# Fitting a minibinder to the helical face of Prp

The surface this binder covers is a largely helical face of Prp, the ribosomal processing cysteine protease of Pseudoramibacter alactolyticus. Small and hydrophobic side chains line much of it, with polar groups scattered among them.

The target sequence: MITVRFEKCDGNIQSVRVTGHSGYADVGEDIVCSGISALTIAVINGLTEVVGLKNEAVIVSLEPGHTIFNVPLSNDPQKKAAIAALIDTYELNVRATADEYQDYVKVIEKNTISGGQYHD

The 91-residue starting binder: ETLAEKVRRTADRLSEKLKKAGSDEEIDAVLEEAHKVGLEVAKKKGLDEDAVKFFLKLIRKVNEALKKVNIGRASILSDMIYYILIALANQ

This is the structural model for those sequences.
């Protein structure tokens, strides 16, 4: 089971945690793991190499079975738009994968509201 | 030459074509070839072809989404193609 956790503040993704990388050989499970990993590597490299965000601001962990990355804020309108396109595309396709492969991928979401009460 | 070595060489070639692509039509052609190669590998290795089709289609979904917002997407698509084809070759 792969778990993708979105941490959101005011509806905006602030960080993503991908855990539960299976070490067991199941043909369907292997390609599902590979698909999520491809999406995750693509968005991380999109943020660092295409948008030009610093690796240290984006990458928290790339350990096998425990990938964590942040989605930094930007005051540059062009970078802000590109970051949104990349992370929203990532979320959309991760959720589509979880819907198709419910036994292998689940999505969880933690929401916080700045200046308000704590949620989860 | 093994199937894995042929796939790696093809992934490198498609990645290079994608980085040089100057039009949406050229990008679409690379994605079409990557899709065909991925399915051929899945058939030869006896993998779940429906699952493989789903994940090859994710590359096209990313292309369409990023195309609409005019973001430079060649390197992103290249990374996805490379990772997915290499993962299939290593199954």
């Amino acid at each position: 089971m792969i778990t993708v956790r979105f941490e959101k503040c005011d509806g905006n993704i602030q960080s993503v945690r991908v855990t539960g990388h299976s070490g067991y050989a199941d043909v369907g499970e292997d390609i599902v793991c590979s698909g999520i990993s491809a999406l995750t590597i693509a968005v991380i490299n999109g943020l660092t190499e295409v948008v030009g965000l610093k690796n240290e601001a984006v990458i928290v962990s790339l350990e096998p079975g425990h990938t964590i990355f942040n989605v930094p804020l930007s005051n540059d309108p062009q970078k802000k738009a590109a970051i949104a396109a990349l992370i929203d595309t990532y979320e959309l396709n991760v959720r589509a994968t979880a819907d198709e492969y419910q036994d292998y991928v689940k999505v969880i979401e933690k929401n916080t509201i700045s200046g308000g009460q704590y949620h989860d | 030459e093994t199937l894995a070595e042929k796939v790696r060489r093809t992934a490198d070639r498609l990645s290079e074509k994608l980085k040089k692509a100057g039009s949406d039509e050229e990008i679409d052609a690379v994605l079409e070839e990557a899709h065909k190669v991925g399915l051929e590998v899945a058939k030869k290795k006896g993998l779940d072809e429906d699952a493989v089709k789903f994940f090859l289609k994710l590359i096209r979904k990313v292309n369409e989404a990023l195309k609409k917002v005019n973001i430079g997407r060649a390197s992103i698509l290249s990374d996805m193609i490379y990772y997915i084809l290499i993962a299939l070759a290593n199954q």

Binder helix 3 runs from the target's Y101 past N93 to A85, while helix 4 covers the stretch from the target's S34 to V50. Every structure and outcome here is computed, so the verdicts reflect predictions and no measured affinity. Each round is compared with the parent sequence, the best design up to that point. Substitutions always refer to the binder.

## Along helices 3 and 4

What does L58S+Y83E do to the starting design? The pair is predicted to be neutral, and the parent sequence stays. Serine at 58 only grazes target L39 and N93, where leucine packs. Glutamate at 83 keeps tyrosine's contacts with target S37, A38 and I41, gives up S34 and hydrogen-bonds to S37. Either both changes are tolerated or they offset each other.

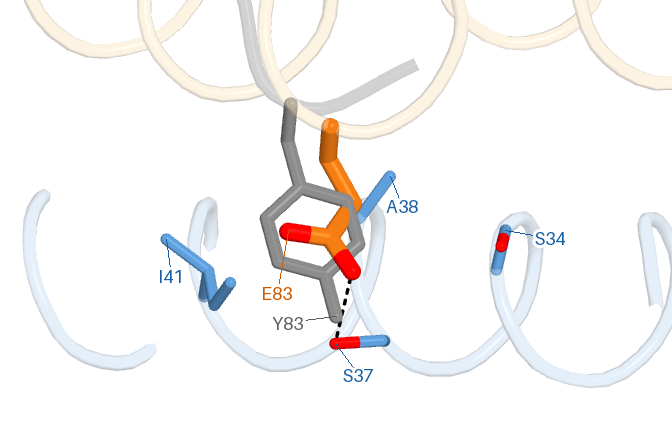
Y83E beside target S34, S37, A38 and I41, with the old side chain gray, the new one orange and target residues blue. These views use one predicted model apiece and draw its polar contacts as dashes; the discussion ignores those that don't recur across predictions.

How does D48H+K61E fare? Predicted affinity is far lower, and neither is kept. Loop residue 48 goes from no steady contact to brushing target Y24, while position 61 in helix 3 skims target N93 with either side chain. These contacts do not explain the drop, though both substitutions alter charge.

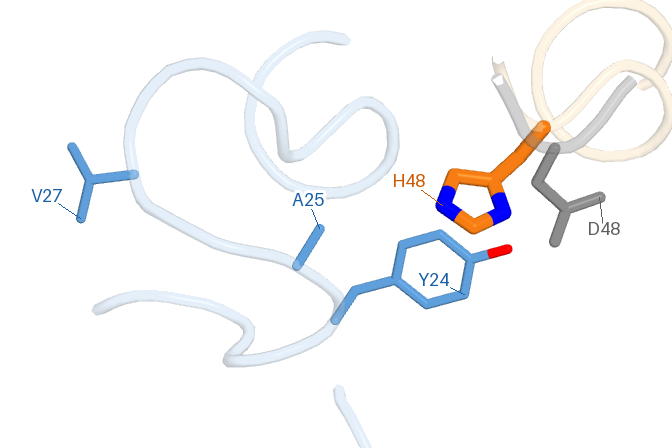
D48H with target Y24, A25 and V27.

What about D79E+L88I, both in helix 4? This pair is predicted to strengthen binding and enters the parent sequence. D79 hydrogen-bonds to target N45 but sits near the like charge of target E49. The longer glutamate packs on target I41 instead, plausibly easing that repulsion. Position 88 only brushes target I31 before and after, but its share of the gain cannot be separated.

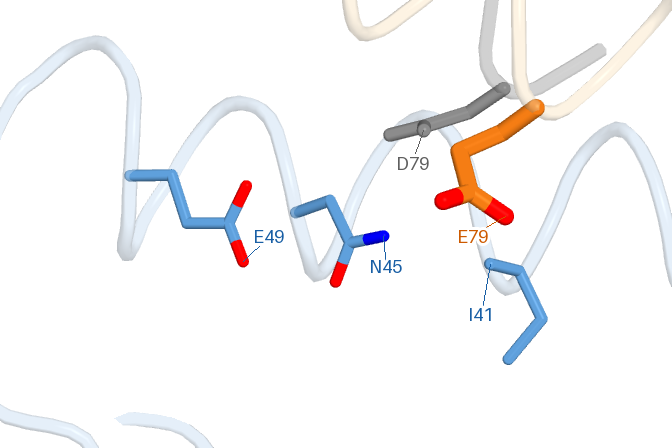
D79E with target I41, N45 and E49.

What happens with K61E+I88L? It is predicted to impair binding severely and is set aside. In the current parent sequence K61 packs on target N93, a contact that glutamate mostly loses, while the restored L88 packs on target I31. K61E has now appeared in two large drops, which makes an acid here the likelier culprit.

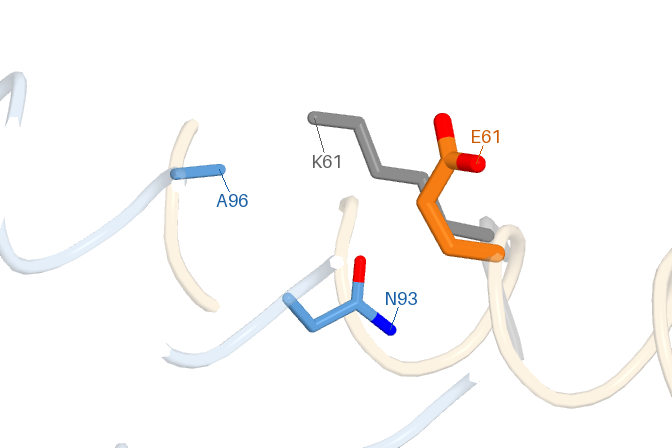
K61E with target N93 and A96.

## The connecting loop and the helices beside it

Where does A65R+G72L lead? Predicted affinity is much lower, so the parent sequence stands. Arginine in helix 3 keeps alanine's contact with target T89 and adds L92. Leucine in the loop packs on target V50 and A82, where glycine scarcely reaches V50. Meanwhile binder K61 and E79 lose their packing on target N93 and I41. Replacing a flexible glycine may strain the loop, though arginine could also be responsible.

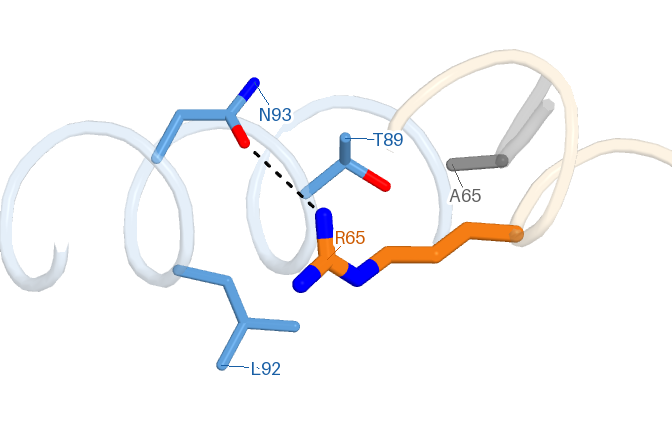
A65R with target T89, L92 and N93.

How does E79D+I84L compare? It is inferior by the score and is dropped. Aspartate trades packing on target I41 for the earlier hydrogen bond to N45, and leucine at 84 eases away from target A38, on which isoleucine rests. The result fits a preference for glutamate at 79, without isolating it.

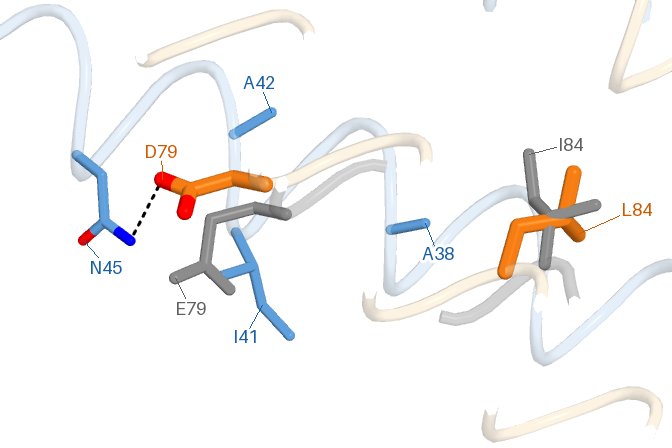
E79D+I84L with target A38, I41, A42 and N45.

What follows from L58T+K61H in helix 3? The pair is predicted to weaken binding and is not retained. Threonine still lies against target L39 and N93, but histidine makes only glancing contact with N93, where lysine packs. Since serine at 58 appeared in a neutral pair, suspicion leans toward the loss of lysine.

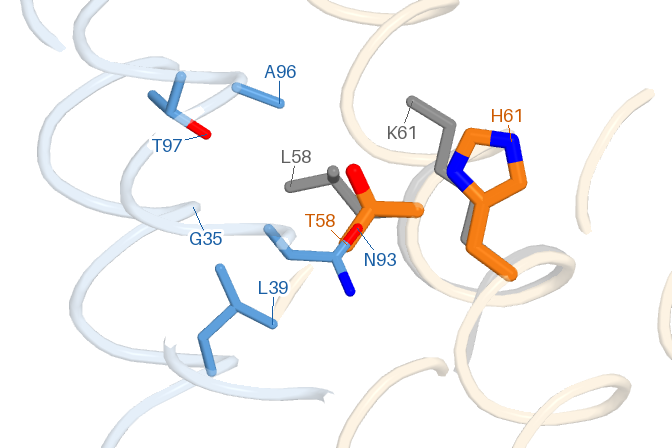
L58T+K61H with target G35, L39, N93, A96 and T97.

What is the effect of L66A+I71V? It is predicted to be strongly deleterious, and both are discarded. L66 in helix 3 rests on target L86, whereas alanine makes no steady contact. Valine in the loop preserves isoleucine's contact with target A82. Both substitutions remove hydrophobic bulk, probably leaving this end of the interface underfilled.

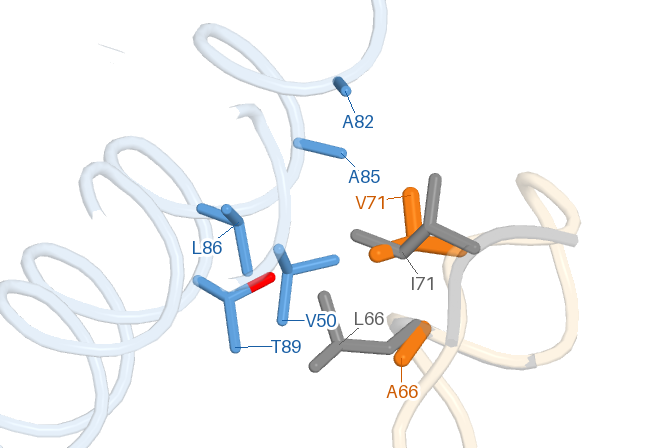
L66A+I71V with target V50, A82, A85, L86 and T89.

And G72R+M80L? Predicted affinity is lower, leaving the parent sequence unchanged. Arginine only skirts target E49 and V50, gaining little over glycine. Leucine in helix 4 extends methionine's contact with target A42 to A38 and L39, but binder I76 loses A42 and E79 shifts off target I41. A branched side chain may displace its neighbors, or the loop may miss its glycine.

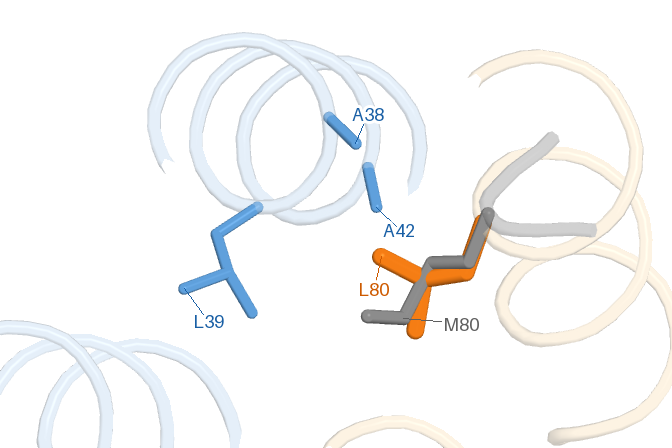
M80L with target A38, L39 and A42.

## The aromatic side chains and their neighbors

How does K61Y+Y83A turn out? It is far inferior by the score and goes no further. Tyrosine at 61 does not reproduce lysine's packing on target N93. Alanine at 83 keeps only target A38, giving up S37 and I41. Glutamate retained those contacts in a neutral pair, so reach may matter more at 83 than an aromatic ring.

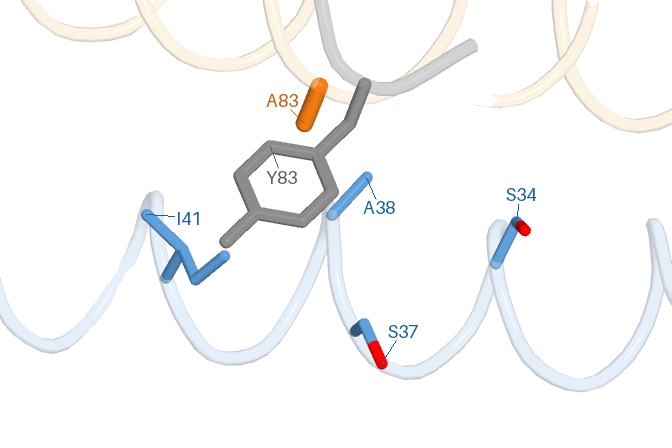
Y83A with target S34, S37, A38 and I41.

What does F54N+Q91H bring? The pair is predicted to weaken binding sharply and is rejected. In the parent sequence, F54 in helix 3 lies against target T97, E100 and Y101, and the terminal Q91 hydrogen-bonds to the backbone of target E29. The variant cannot be placed with confidence, so its contacts are unknown. A small polar asparagine would plausibly be a poor stand-in for the ring.

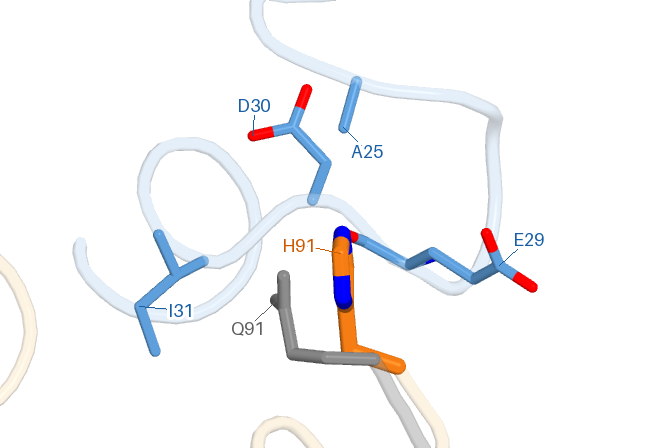
Q91H with target A25, E29, D30 and I31, the variant laid onto the earlier design's pose.

What comes of D48S+F54K? Predicted affinity is far lower, and the parent sequence holds. Again the model finds no reliable binding arrangement. D48 only brushes target Y24 to begin with, so the shared loss of F54 against target T97, E100 and Y101 is the more likely cause.

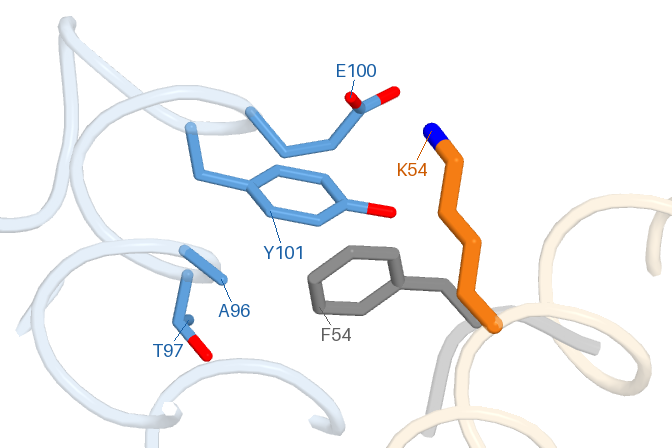
F54K with target A96, T97, E100 and Y101, the variant laid onto the earlier design's pose.

How does helix 3 take L58I+V62I? The pair is predicted to be deleterious and is left behind. Position 58 still meets target L39 and N93, and 62 still meets target T89. Elsewhere, binder K61 loses its packing on target N93, and E79 leaves target I41 for N45, close to the negative E49. The new shapes may subtly change how the binder sits.

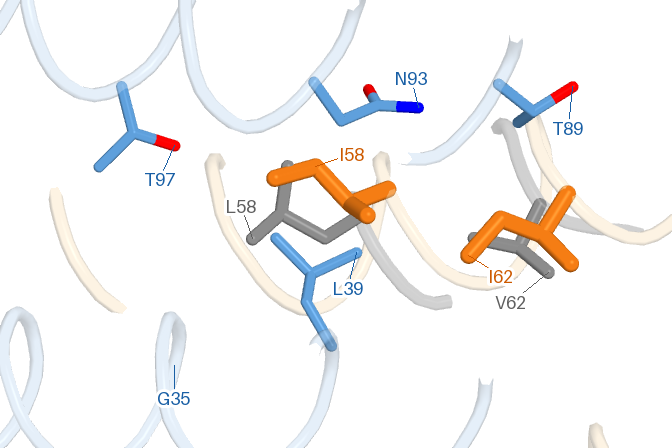
L58I+V62I with target G35, L39, T89, N93 and T97.

What of F55L+K61L? This combination is predicted to impair binding and is not adopted. F55 spans target I31, V32, G35, T97 and Y101, bridging separate stretches of the target chain. Leucine reaches only I31, S34 and G35, and the leucine at 61 hardly meets target N93. The broken bridge is a plausible cost, although both changes may contribute.

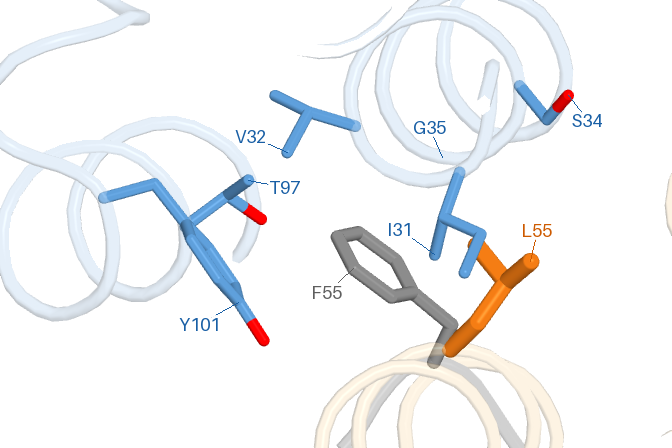
F55L with target I31, V32, S34, G35, T97 and Y101.

## Around target I31, N93 and Y101

What does A65Q+I84F do? Predicted affinity is higher, and both join the parent sequence. Glutamine keeps alanine's contact with target T89 and hydrogen-bonds to N93, as binder K61 stops packing there. Phenylalanine trades isoleucine's contact with target A38 for I31, S34 and G35, where glycine's lack of a side chain may leave room for a ring. Binder L47, A51 and V52 also close onto target I31. Either substitution, or both, could supply the gain.

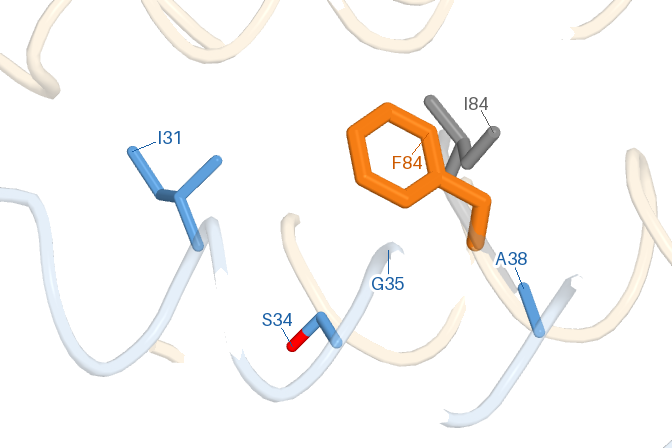
I84F with target I31, S34, G35 and A38.

How does A51L+F84Y perform? It is predicted to be highly deleterious, so A51 and F84 remain. Leucine in helix 3 adds target G28 to alanine's contact with I31, but tyrosine loses all of phenylalanine's steady contacts, and binder L47 and V52 leave target I31. The added hydroxyl may not fit, or the larger leucine may crowd the cluster apart.

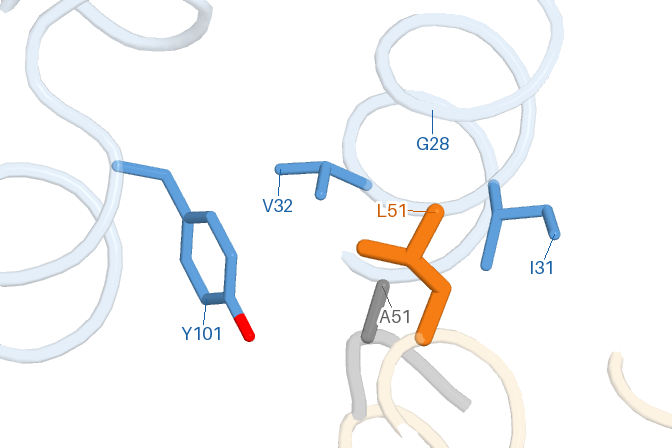
A51L with target G28, I31, V32 and Y101.

What happens under Y83H+Q91H? The pair is predicted to be neutral, and the parent sequence is retained. Histidine at 83 keeps target A38 and I41 but loses S37. Q91 now packs on target D30 and hydrogen-bonds to S34, whereas histidine packs on V27, D30 and I31 and bonds to D30. Tolerance of Q91H here, albeit in a different background, points further toward F54N as the cause of the earlier drop.

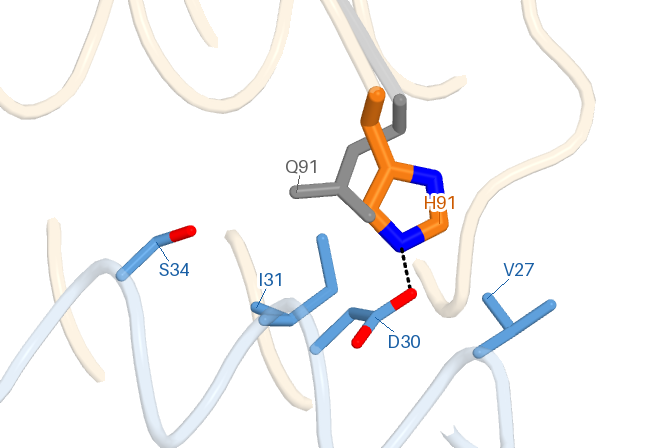
Q91H with target V27, D30, I31 and S34.

Where does V52W+F54Y land? Predicted affinity is much lower, and neither carries forward. Tyrosine keeps phenylalanine's packing and adds hydrogen bonds to target T97 and the backbone of A96 and T97. Tryptophan, however, scarcely contacts target I31, on which valine packs. It may be too bulky, or the new bonds may not repay the cost of taking a hydroxyl out of water.

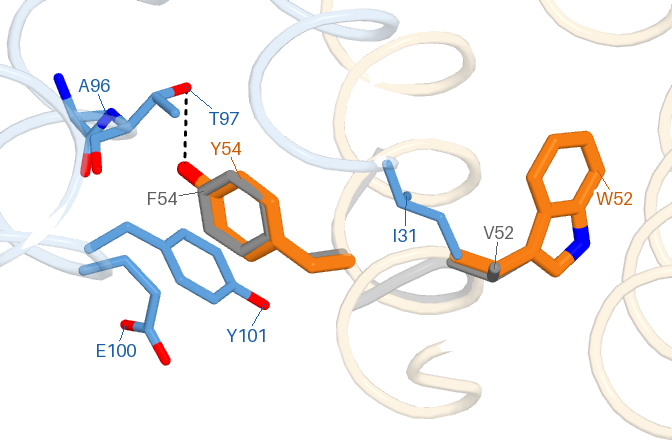
V52W+F54Y with target I31, A96, T97, E100 and Y101.

What does F54R+G72I yield? It is predicted to weaken binding greatly and is not kept. Arginine forms a salt bridge with target E100 and still meets Y101, but loses T97. Isoleucine packs on target V50, which glycine only brushes, while binder F55, L58 and L66 lose target I31, L39 and L86, respectively. The new contacts apparently cannot offset disrupted hydrophobic packing.

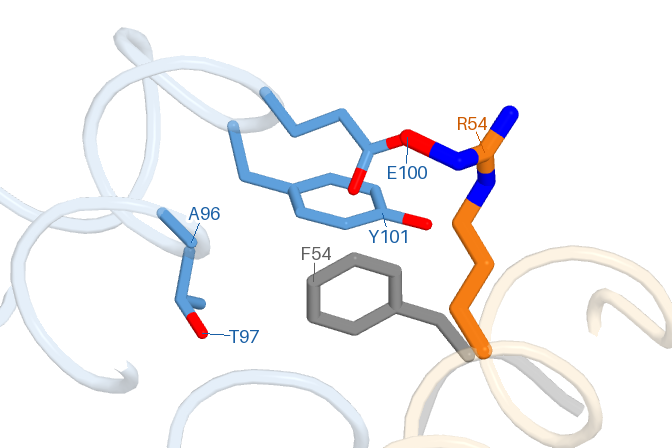
F54R with target A96, T97, E100 and Y101.

## What this face of Prp wants

The best design carries A65Q+D79E+I84F+L88I. It is far superior to the start by the score, and its predicted interface is confident.

Its sequence: ETLAEKVRRTADRLSEKLKKAGSDEEIDAVLEEAHKVGLEVAKKKGLDEDAVKFFLKLIRKVNEQLKKVNIGRASILSEMIYYFLIAIANQ

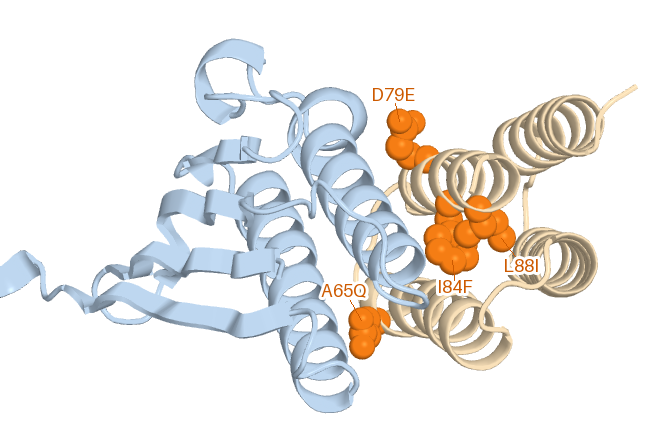
The whole final complex, with the target pale blue, the binder pale orange and side chains that differ from the start as orange spheres.

The predictions favor a hydrophobic core built around binder phenylalanines: F54 against target T97, E100 and Y101, F55 bridging target I31 and T97, and F84 over target S34 and G35. Binder L47, A51 and V52 surround target I31. Toward the other end, binder L58, V62 and M80 cover target L39, T89 and A42, while L66, I71 and I76 supply aliphatic bulk around target L86.

Among polar positions, the models favor glutamine at 65 to hydrogen-bond with target N93, and glutamate at 79 lying against target I41 and clear of E49. Position 83 seems to need enough length to reach target I41, and 91 appears to accept glutamine or histidine.

Because substitutions came in pairs, the cautions are inferences too. The predictions argue against replacing K61, especially with an acid, putting a large side chain in place of G72, shrinking L66 and I71, adding bulk at 51 or 52, and making the interface phenylalanines smaller or more polar. An extra hydrogen bond or salt bridge is no assurance of higher predicted affinity when the surrounding packing suffers.